Interviewer: The target is an endoribonuclease L-psp family protein from Burkholderia arboris.

Its sequence is: MIDREVIVPPTMQRVVERAGYAPAVRVGATVYCAGQVGRTPDLDVIADPEAQFLACWDNLRTVLEAAGCTFDDVVDMTTYHVGLSRHMAVFRDVKNRVFPRGTCAWTAIGVAELAHPGLLVEIKCVAIRRDAPAA

The starting minibinder is: MYEDSLEEFERLVSELESIIRRYEEISEENGGDPNLEALLRFARSVISYARDKVAESDNDDDDSEVRRAASIIRSAIEAFRRFARELRN

Modelled complex:
Amino acid sequence: MIDREVIVPPTMQRVVERAGYAPAVRVGATVYCAGQVGRTPDLDVIADPEAQFLACWDNLRTVLEAAGCTFDDVVDMTTYHVGLSRHMAVFRDVKNRVFPRGTCAWTAIGVAELAHPGLLVEIKCVAIRRDAPAA
Amino acid sequence: MYEDSLEEFERLVSELESIIRRYEEISEENGGDPNLEALLRFARSVISYARDKVAESDNDDDDSEVRRAASIIRSAIEAFRRFARELRN
Repeated sequence: MIDREVIVPPTMQRVVERAGYAPAVRVGATVYCAGQVGRTPDLDVIADPEAQFLACWDNLRTVLEAAGCTFDDVVDMTTYHVGLSRHMAVFRDVKNRVFPRGTCAWTAIGVAELAHPGLLVEIKCVAIRRDAPAA
Repeated sequence: MYEDSLEEFERLVSELESIIRRYEEISEENGGDPNLEALLRFARSVISYARDKVAESDNDDDDSEVRRAASIIRSAIEAFRRFARELRN
């Protein structure tokens, strides 16, 4: 059995209960984050694209912080976009304002749909926690 | 036109700040509701992001970035209106 730590931020208990997945799992120094989307805490999709992207980054930040990480610790990131051509300029503008540039391997992929109507982006990442707690 | 958009933006920011203060009190009364705490955190991020966007839009008479910033603030206000409706139910 793999020795793992399941990480659930206090604000994401409803997501775990309803969807049945872990927001993040740590194995050693490596933190595998589940994909995050632009939803409010009551799970409503935010209709405005720019606000949705900001909410998505905030949700990811919440998961990373619960794991003892920051955005600077992200080494690999895949973003999945509905309407990629239409929304990428705004997505990049938000990312450049809230996420460090040039610090991770980033792949952006267009997809036909995400889990819920109105979702425009899902961000999945892997982070390395540099300061693991002492035993 | 730019000045009018800036006035509307500042009005919306003031409205959201007032909402945040009111819901901070509600969160304290309810023992720190995690969903409300997350919504408050999002709203604060929206204000910070939108103000930076407006500060960087110090460009001629083009108010498009100020109007976008105002729209983002409106999205956060709407999220609280939906949350408030659920509390009454």

Designer: Every structure and every effect on binding here comes from computation, not experiment.

Interviewer: What does Asp52Gln do in the binder's second helix?

Designer: Predicted binding is improved, and this variant becomes the incumbent, the design that further mutations build on and are compared with. Both side chains only graze the target's Arg97, so the contacts don't explain the gain.

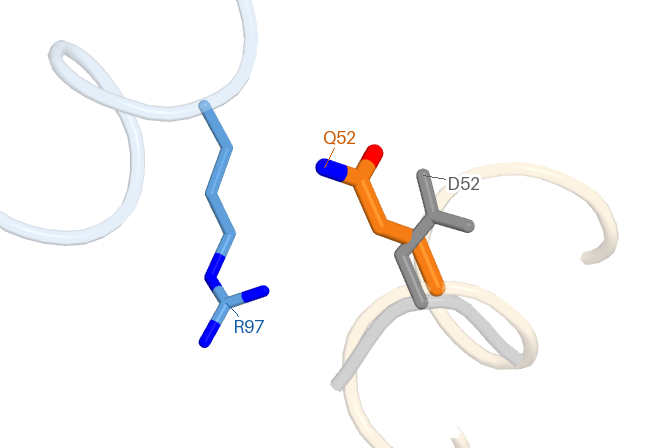
Asp52Gln near target Arg97, with the old side chain in gray, the new one in orange and the target residue in blue. The close-ups each come from a single predicted structure, whose polar contacts are dashed; the text counts only contacts that most of the models share.

Interviewer: And Ser45Arg in helix 2, with Ser71Asn in helix 3?

Designer: The pair improves predicted binding and is kept. Ser45's hydrogen bond to target Asp58 becomes a salt bridge, and the arginine lies against target Arg61 despite their like charges. Position 71 loses its hydrogen bond to target Asp48. The salt bridge plausibly helps, but neither mutation is tested alone.

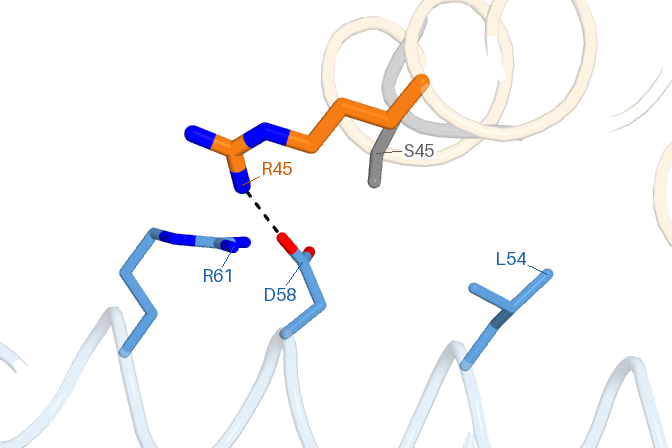
Ser45Arg with target Leu54, Asp58 and Arg61.

Interviewer: What about Phe42Ile, in helix 2?

Designer: Predicted binding is greatly reduced, so Phe42 stays. Its ring rests against the target's Ile46, Leu54, Ala55 and Asp58, while isoleucine reaches only Ala55 and Asp58. The smaller side chain probably cannot cover this largely hydrophobic patch.

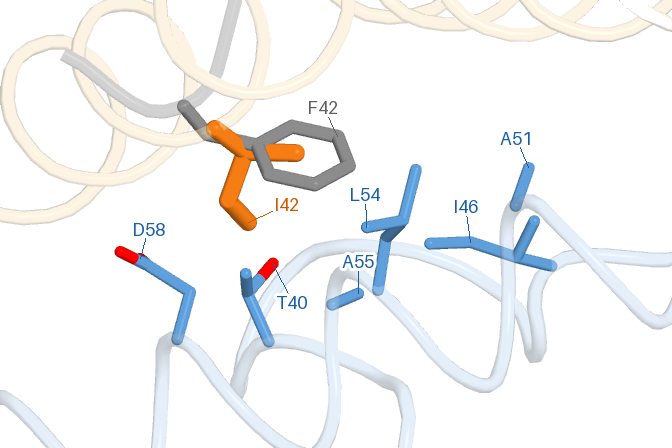
Phe42Ile with target residues including Ile46, Leu54, Ala55 and Asp58.

Interviewer: How do Arg41Asp, Lys53Arg and Arg82Gln fare together?

Designer: They leave predicted binding about unchanged, and the incumbent stands. In helix 2, position 41 loses a hydrogen bond to target Thr62, while Arg53 preserves the salt bridges to target Glu50 and Asp93. In helix 3, position 82 trades its salt bridge with target Asp44 for hydrogen bonding. The effects may be small or may cancel.

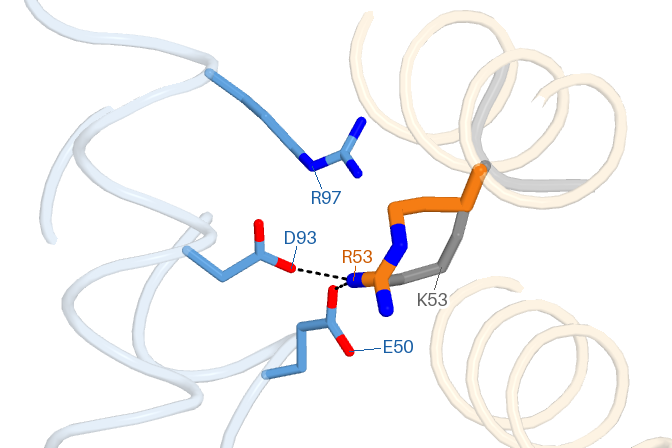
Lys53Arg with target Glu50, Asp93 and Arg97.

Interviewer: What happens with Tyr49His in helix 2?

Designer: Predicted binding is essentially unchanged, so tyrosine remains. Histidine still hydrogen-bonds to the target's Glu50 and touches its Leu54, but gives up packing against its Glu50, Val94 and Arg97. A smaller ring seems tolerable when the hydrogen bond survives.

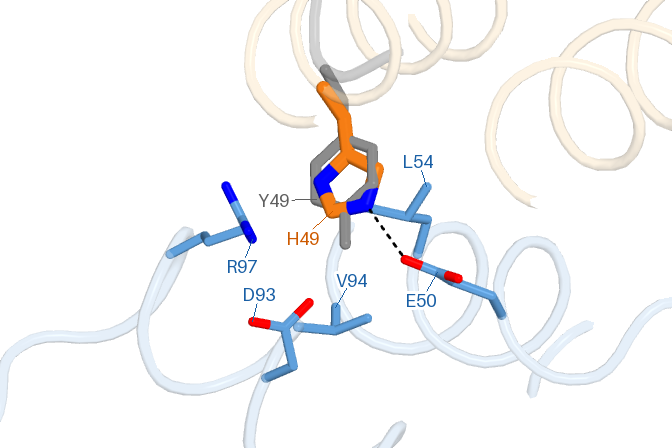
Tyr49His with target Glu50, Leu54, Asp93, Val94 and Arg97.

Interviewer: And Arg68Asn, Ala79Ser and Arg82Tyr, all in helix 3?

Designer: Predicted binding is sharply reduced, and the variant is dropped. In the incumbent, Arg82 forms a salt bridge with target Asp44, Arg68 brushes target Glu50 and Val90, and Ala79 skims target Thr40. The variant cannot be placed reliably on the target, so its contacts are unknown. Removing arginines that face an acidic surface may be the cost.

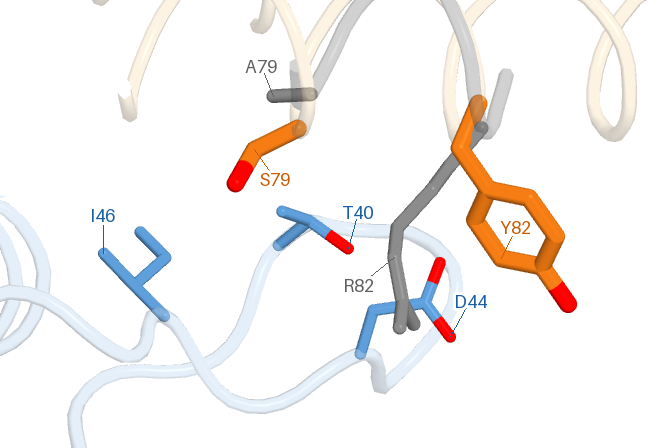
Arg82Tyr and Ala79Ser, laid onto the incumbent's pose, with target Thr40, Asp44 and Ile46.

Interviewer: What does Glu56Lys do in helix 2?

Designer: It leaves predicted binding much the same and is not kept. Glutamate's salt bridge to target Arg97 gives way to a glancing contact, suggesting that this bridge is dispensable.

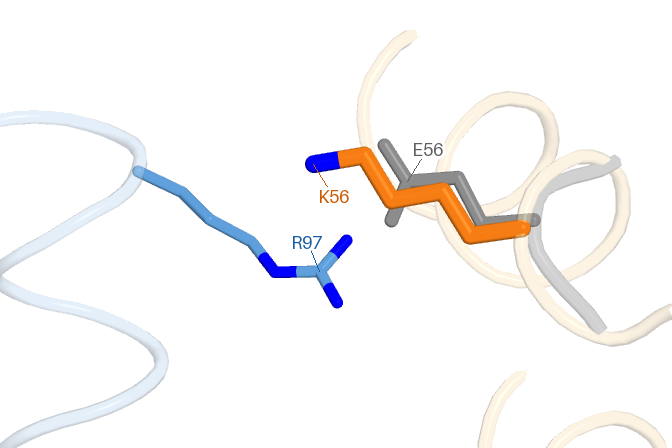
Glu56Lys with target Arg97.

Interviewer: Suppose Glu56Lys comes with Phe42Leu and Arg45Gln?

Designer: Then predicted binding is greatly reduced, and the incumbent stays. Leu42 loses the ring's contacts with target Ile46 and Asp58. Gln45 offers target Asp58 a hydrogen bond in place of a salt bridge, and Lys56 sits near the like-charged target Arg97. Since Glu56Lys alone makes little difference, the other mutations are likelier causes.

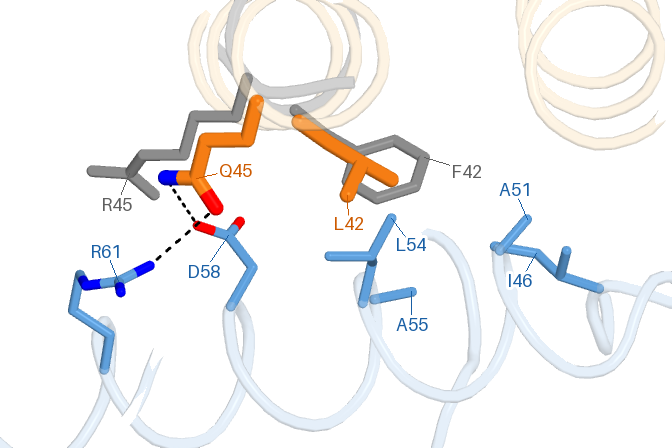
Phe42Leu and Arg45Gln with target Ile46, Ala51, Leu54, Ala55, Asp58 and Arg61.

Interviewer: How about Ala38Gln in helix 2, with Ile72Val and Ser75Ala in helix 3?

Designer: Predicted binding is improved, and all three carry forward. Gln38 retains alanine's packing against the target's Thr11 and Pro41 and adds hydrogen bonds to its Thr11 and Asn59. Val72 touches target Ala51 as well as Glu50, while position 75 stays marginal. The amide's longer, polar reach is a reasonable explanation, though its contribution isn't isolated.

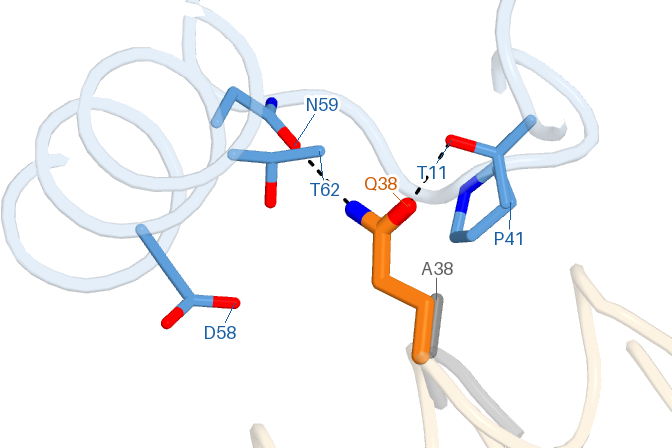
Ala38Gln with target Thr11, Pro41, Asp58, Asn59 and Thr62.

Interviewer: What comes of Tyr49Phe with Lys53Arg?

Designer: Greatly reduced predicted binding, so neither is kept. Phenylalanine packs as tyrosine does but lacks the hydroxyl that bonds to target Glu50. Arg53 keeps the salt bridges, yet no longer packs against target Arg97 and brings like charge close to it. Histidine at 49 keeps the hydrogen bond and is tolerated, as is the earlier variant containing Lys53Arg. That points toward the lost bond without proving it.

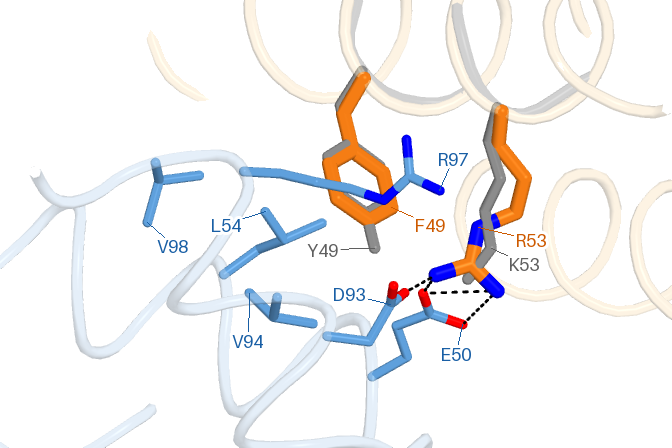
Tyr49Phe and Lys53Arg with target Glu50, Leu54, Asp93, Val94, Arg97 and Val98.

Interviewer: And Ser5Ala, in helix 1?

Designer: Predicted binding is about unchanged, and serine stays. Neither side chain makes lasting contact with the target.

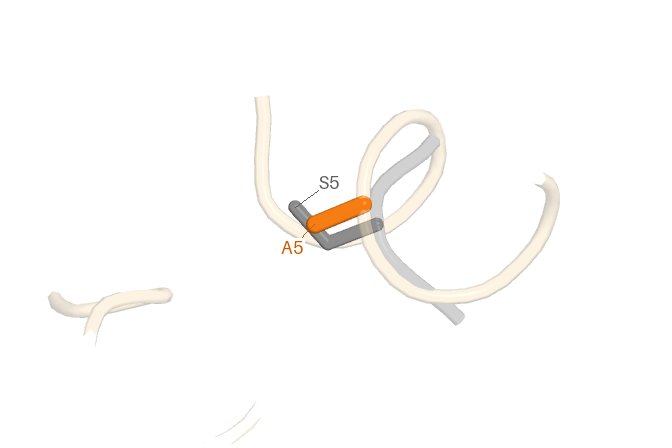
Ser5Ala, with no target residue close enough to draw.

Interviewer: What do Ala79Gln and Glu86Arg do in helix 3?

Designer: Predicted binding holds roughly level, so the incumbent remains. Both original residues hardly reach the target. Gln79 now rests on the target's Thr40 and Ile46, and Arg86 forms salt bridges with target Asp42 and Asp44. These contacts look favorable and don't explain the lack of gain.

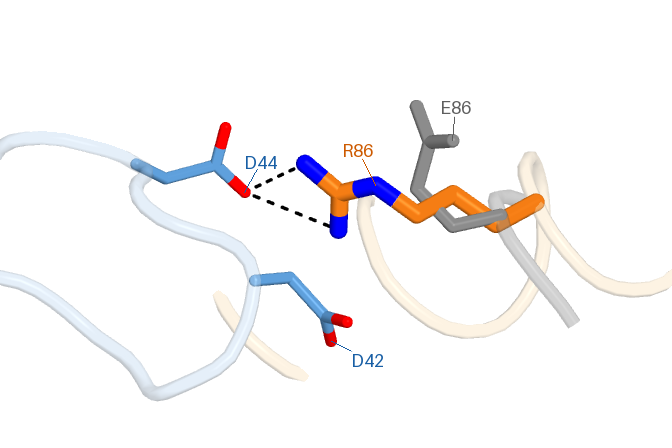
Glu86Arg with target Asp42 and Asp44.

Interviewer: How does the combination of Gln38Ala, Lys53Phe, Glu56Asp and Phe83Met fare?

Designer: It reduces predicted binding severely and is discarded. Ala38 loses the hydrogen bonds to target Thr11 and Asn59, and Phe53 loses the salt bridges to target Glu50 and Asp93. Asp56 still pairs with target Arg97, and position 83 still only grazes target Asp42. The polar losses at 38 and 53 probably matter most, but cannot be separated.

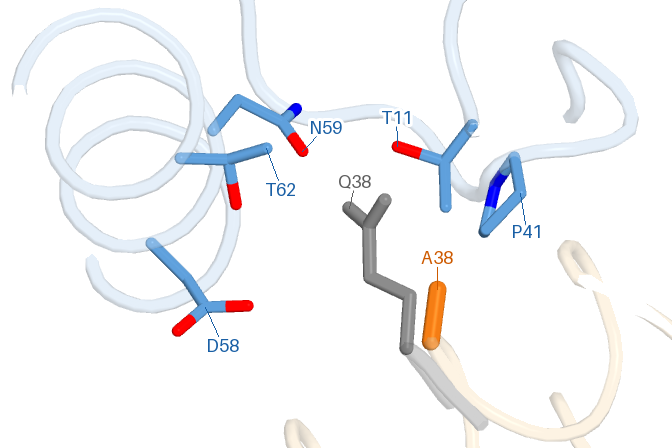
Gln38Ala with target Thr11, Pro41, Asp58, Asn59 and Thr62.

Interviewer: What about Glu28Arg in helix 1 and Asp63Glu in a loop?

Designer: There is no real change in predicted binding, and neither is adopted. These positions have no steady contact with the target before or after.

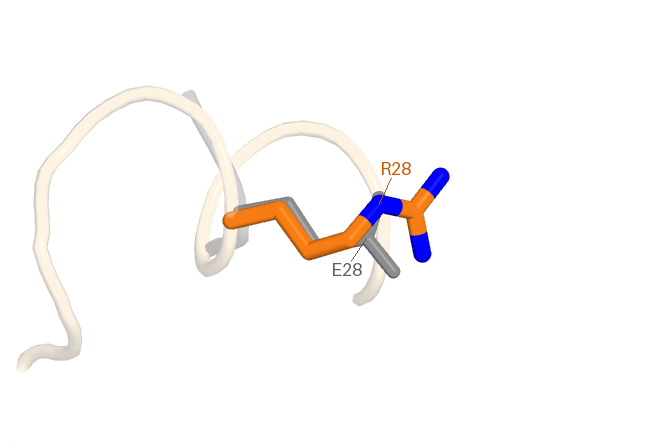
Glu28Arg, with no target residue close enough to draw.

Interviewer: And Phe42Leu by itself?

Designer: Predicted binding is reduced, so phenylalanine stays. Leucine holds on to the target's Ala55 and Asp58 but loses its Ile46 and Leu54. As with isoleucine, being hydrophobic seems insufficient without the ring's breadth.

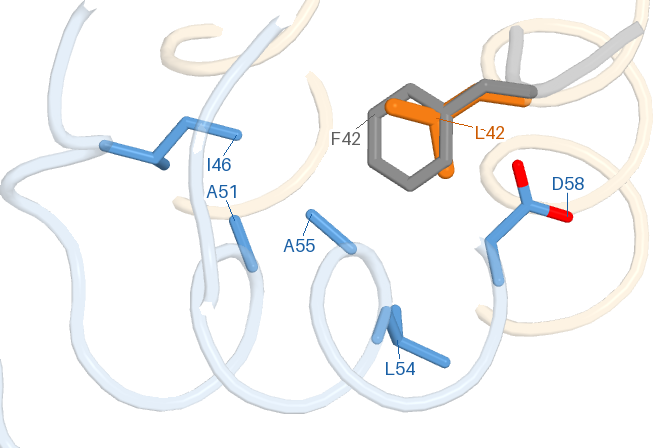
Phe42Leu with target Ile46, Ala51, Leu54, Ala55 and Asp58.

Interviewer: What happens with Glu56Asp, Ala70Ile, Glu86Arg and Arg88Ala?

Designer: Together they improve predicted binding, giving a new incumbent. Asp56 preserves the salt bridge to target Arg97. Arg86 replaces a glancing contact with salt bridges to the target's loop residues Asp42 and Asp44, and the binder's Val72 gains contact with target Leu54. Positions 70 and 88 in helix 3 stay off the interface. Matching the acidic loop may help, but Glu86Arg brings no gain alongside Ala79Gln, so it cannot take the credit alone.

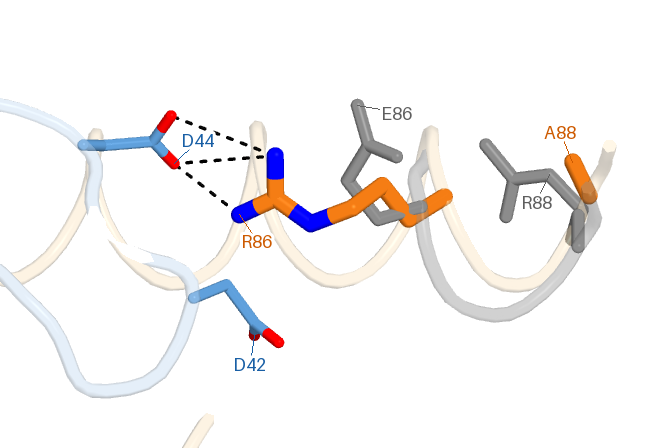
Glu86Arg and Arg88Ala with target Asp42 and Asp44.

Interviewer: Which design is best overall?

Designer: That last incumbent, with a confidently modelled interface and predicted binding greatly improved over the start. It carries Ala38Gln, Ser45Arg, Asp52Gln, Glu56Asp, Ala70Ile, Ser71Asn, Ile72Val, Ser75Ala, Glu86Arg and Arg88Ala.

Its sequence is: MYEDSLEEFERLVSELESIIRRYEEISEENGGDPNLEQLLRFARRVISYARQKVADSDNDDDDSEVRRAINVIRAAIEAFRRFARRLAN

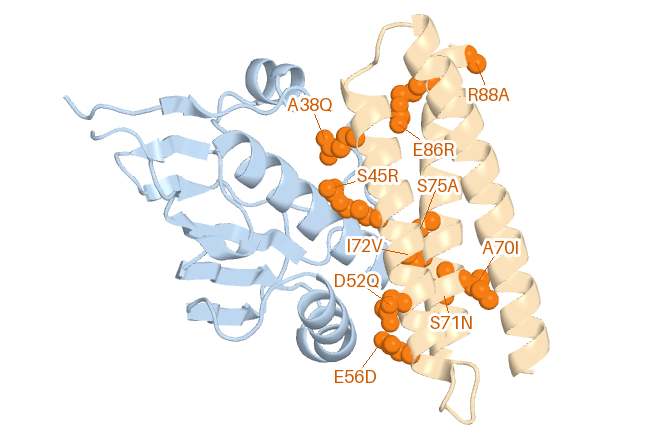
The final complex, with the target in pale blue, the binder in pale orange and side chains that differ from the start as orange spheres.

Interviewer: So what does this target want from a binder?

Designer: The predictions favor aromatic packing from helix 2, surrounded by matched polar contacts. The clearest preference is phenylalanine at 42, covering the target's Ile46, Leu54 and Ala55. Position 49 appears to need a ring that can hydrogen-bond to target Glu50.

On evidence from combined mutations, they also favor glutamine at 38 for target Thr11 and Asn59, arginine at 45 for target Asp58, and lysine at 53 for target Glu50 and Asp93. From helix 3, the best design sets Val72 against target Ala51 and Leu54, Arg68 against target Glu50 and Asp93, and Arg82 and Arg86 against the acidic loop.

The predictions argue against smaller aliphatic residues at 42 and, less certainly, against removing hydrogen bonding at 38 or 49 or positive charge at 45, 53 or 68. Mutations confined to positions away from the interface make little predicted difference.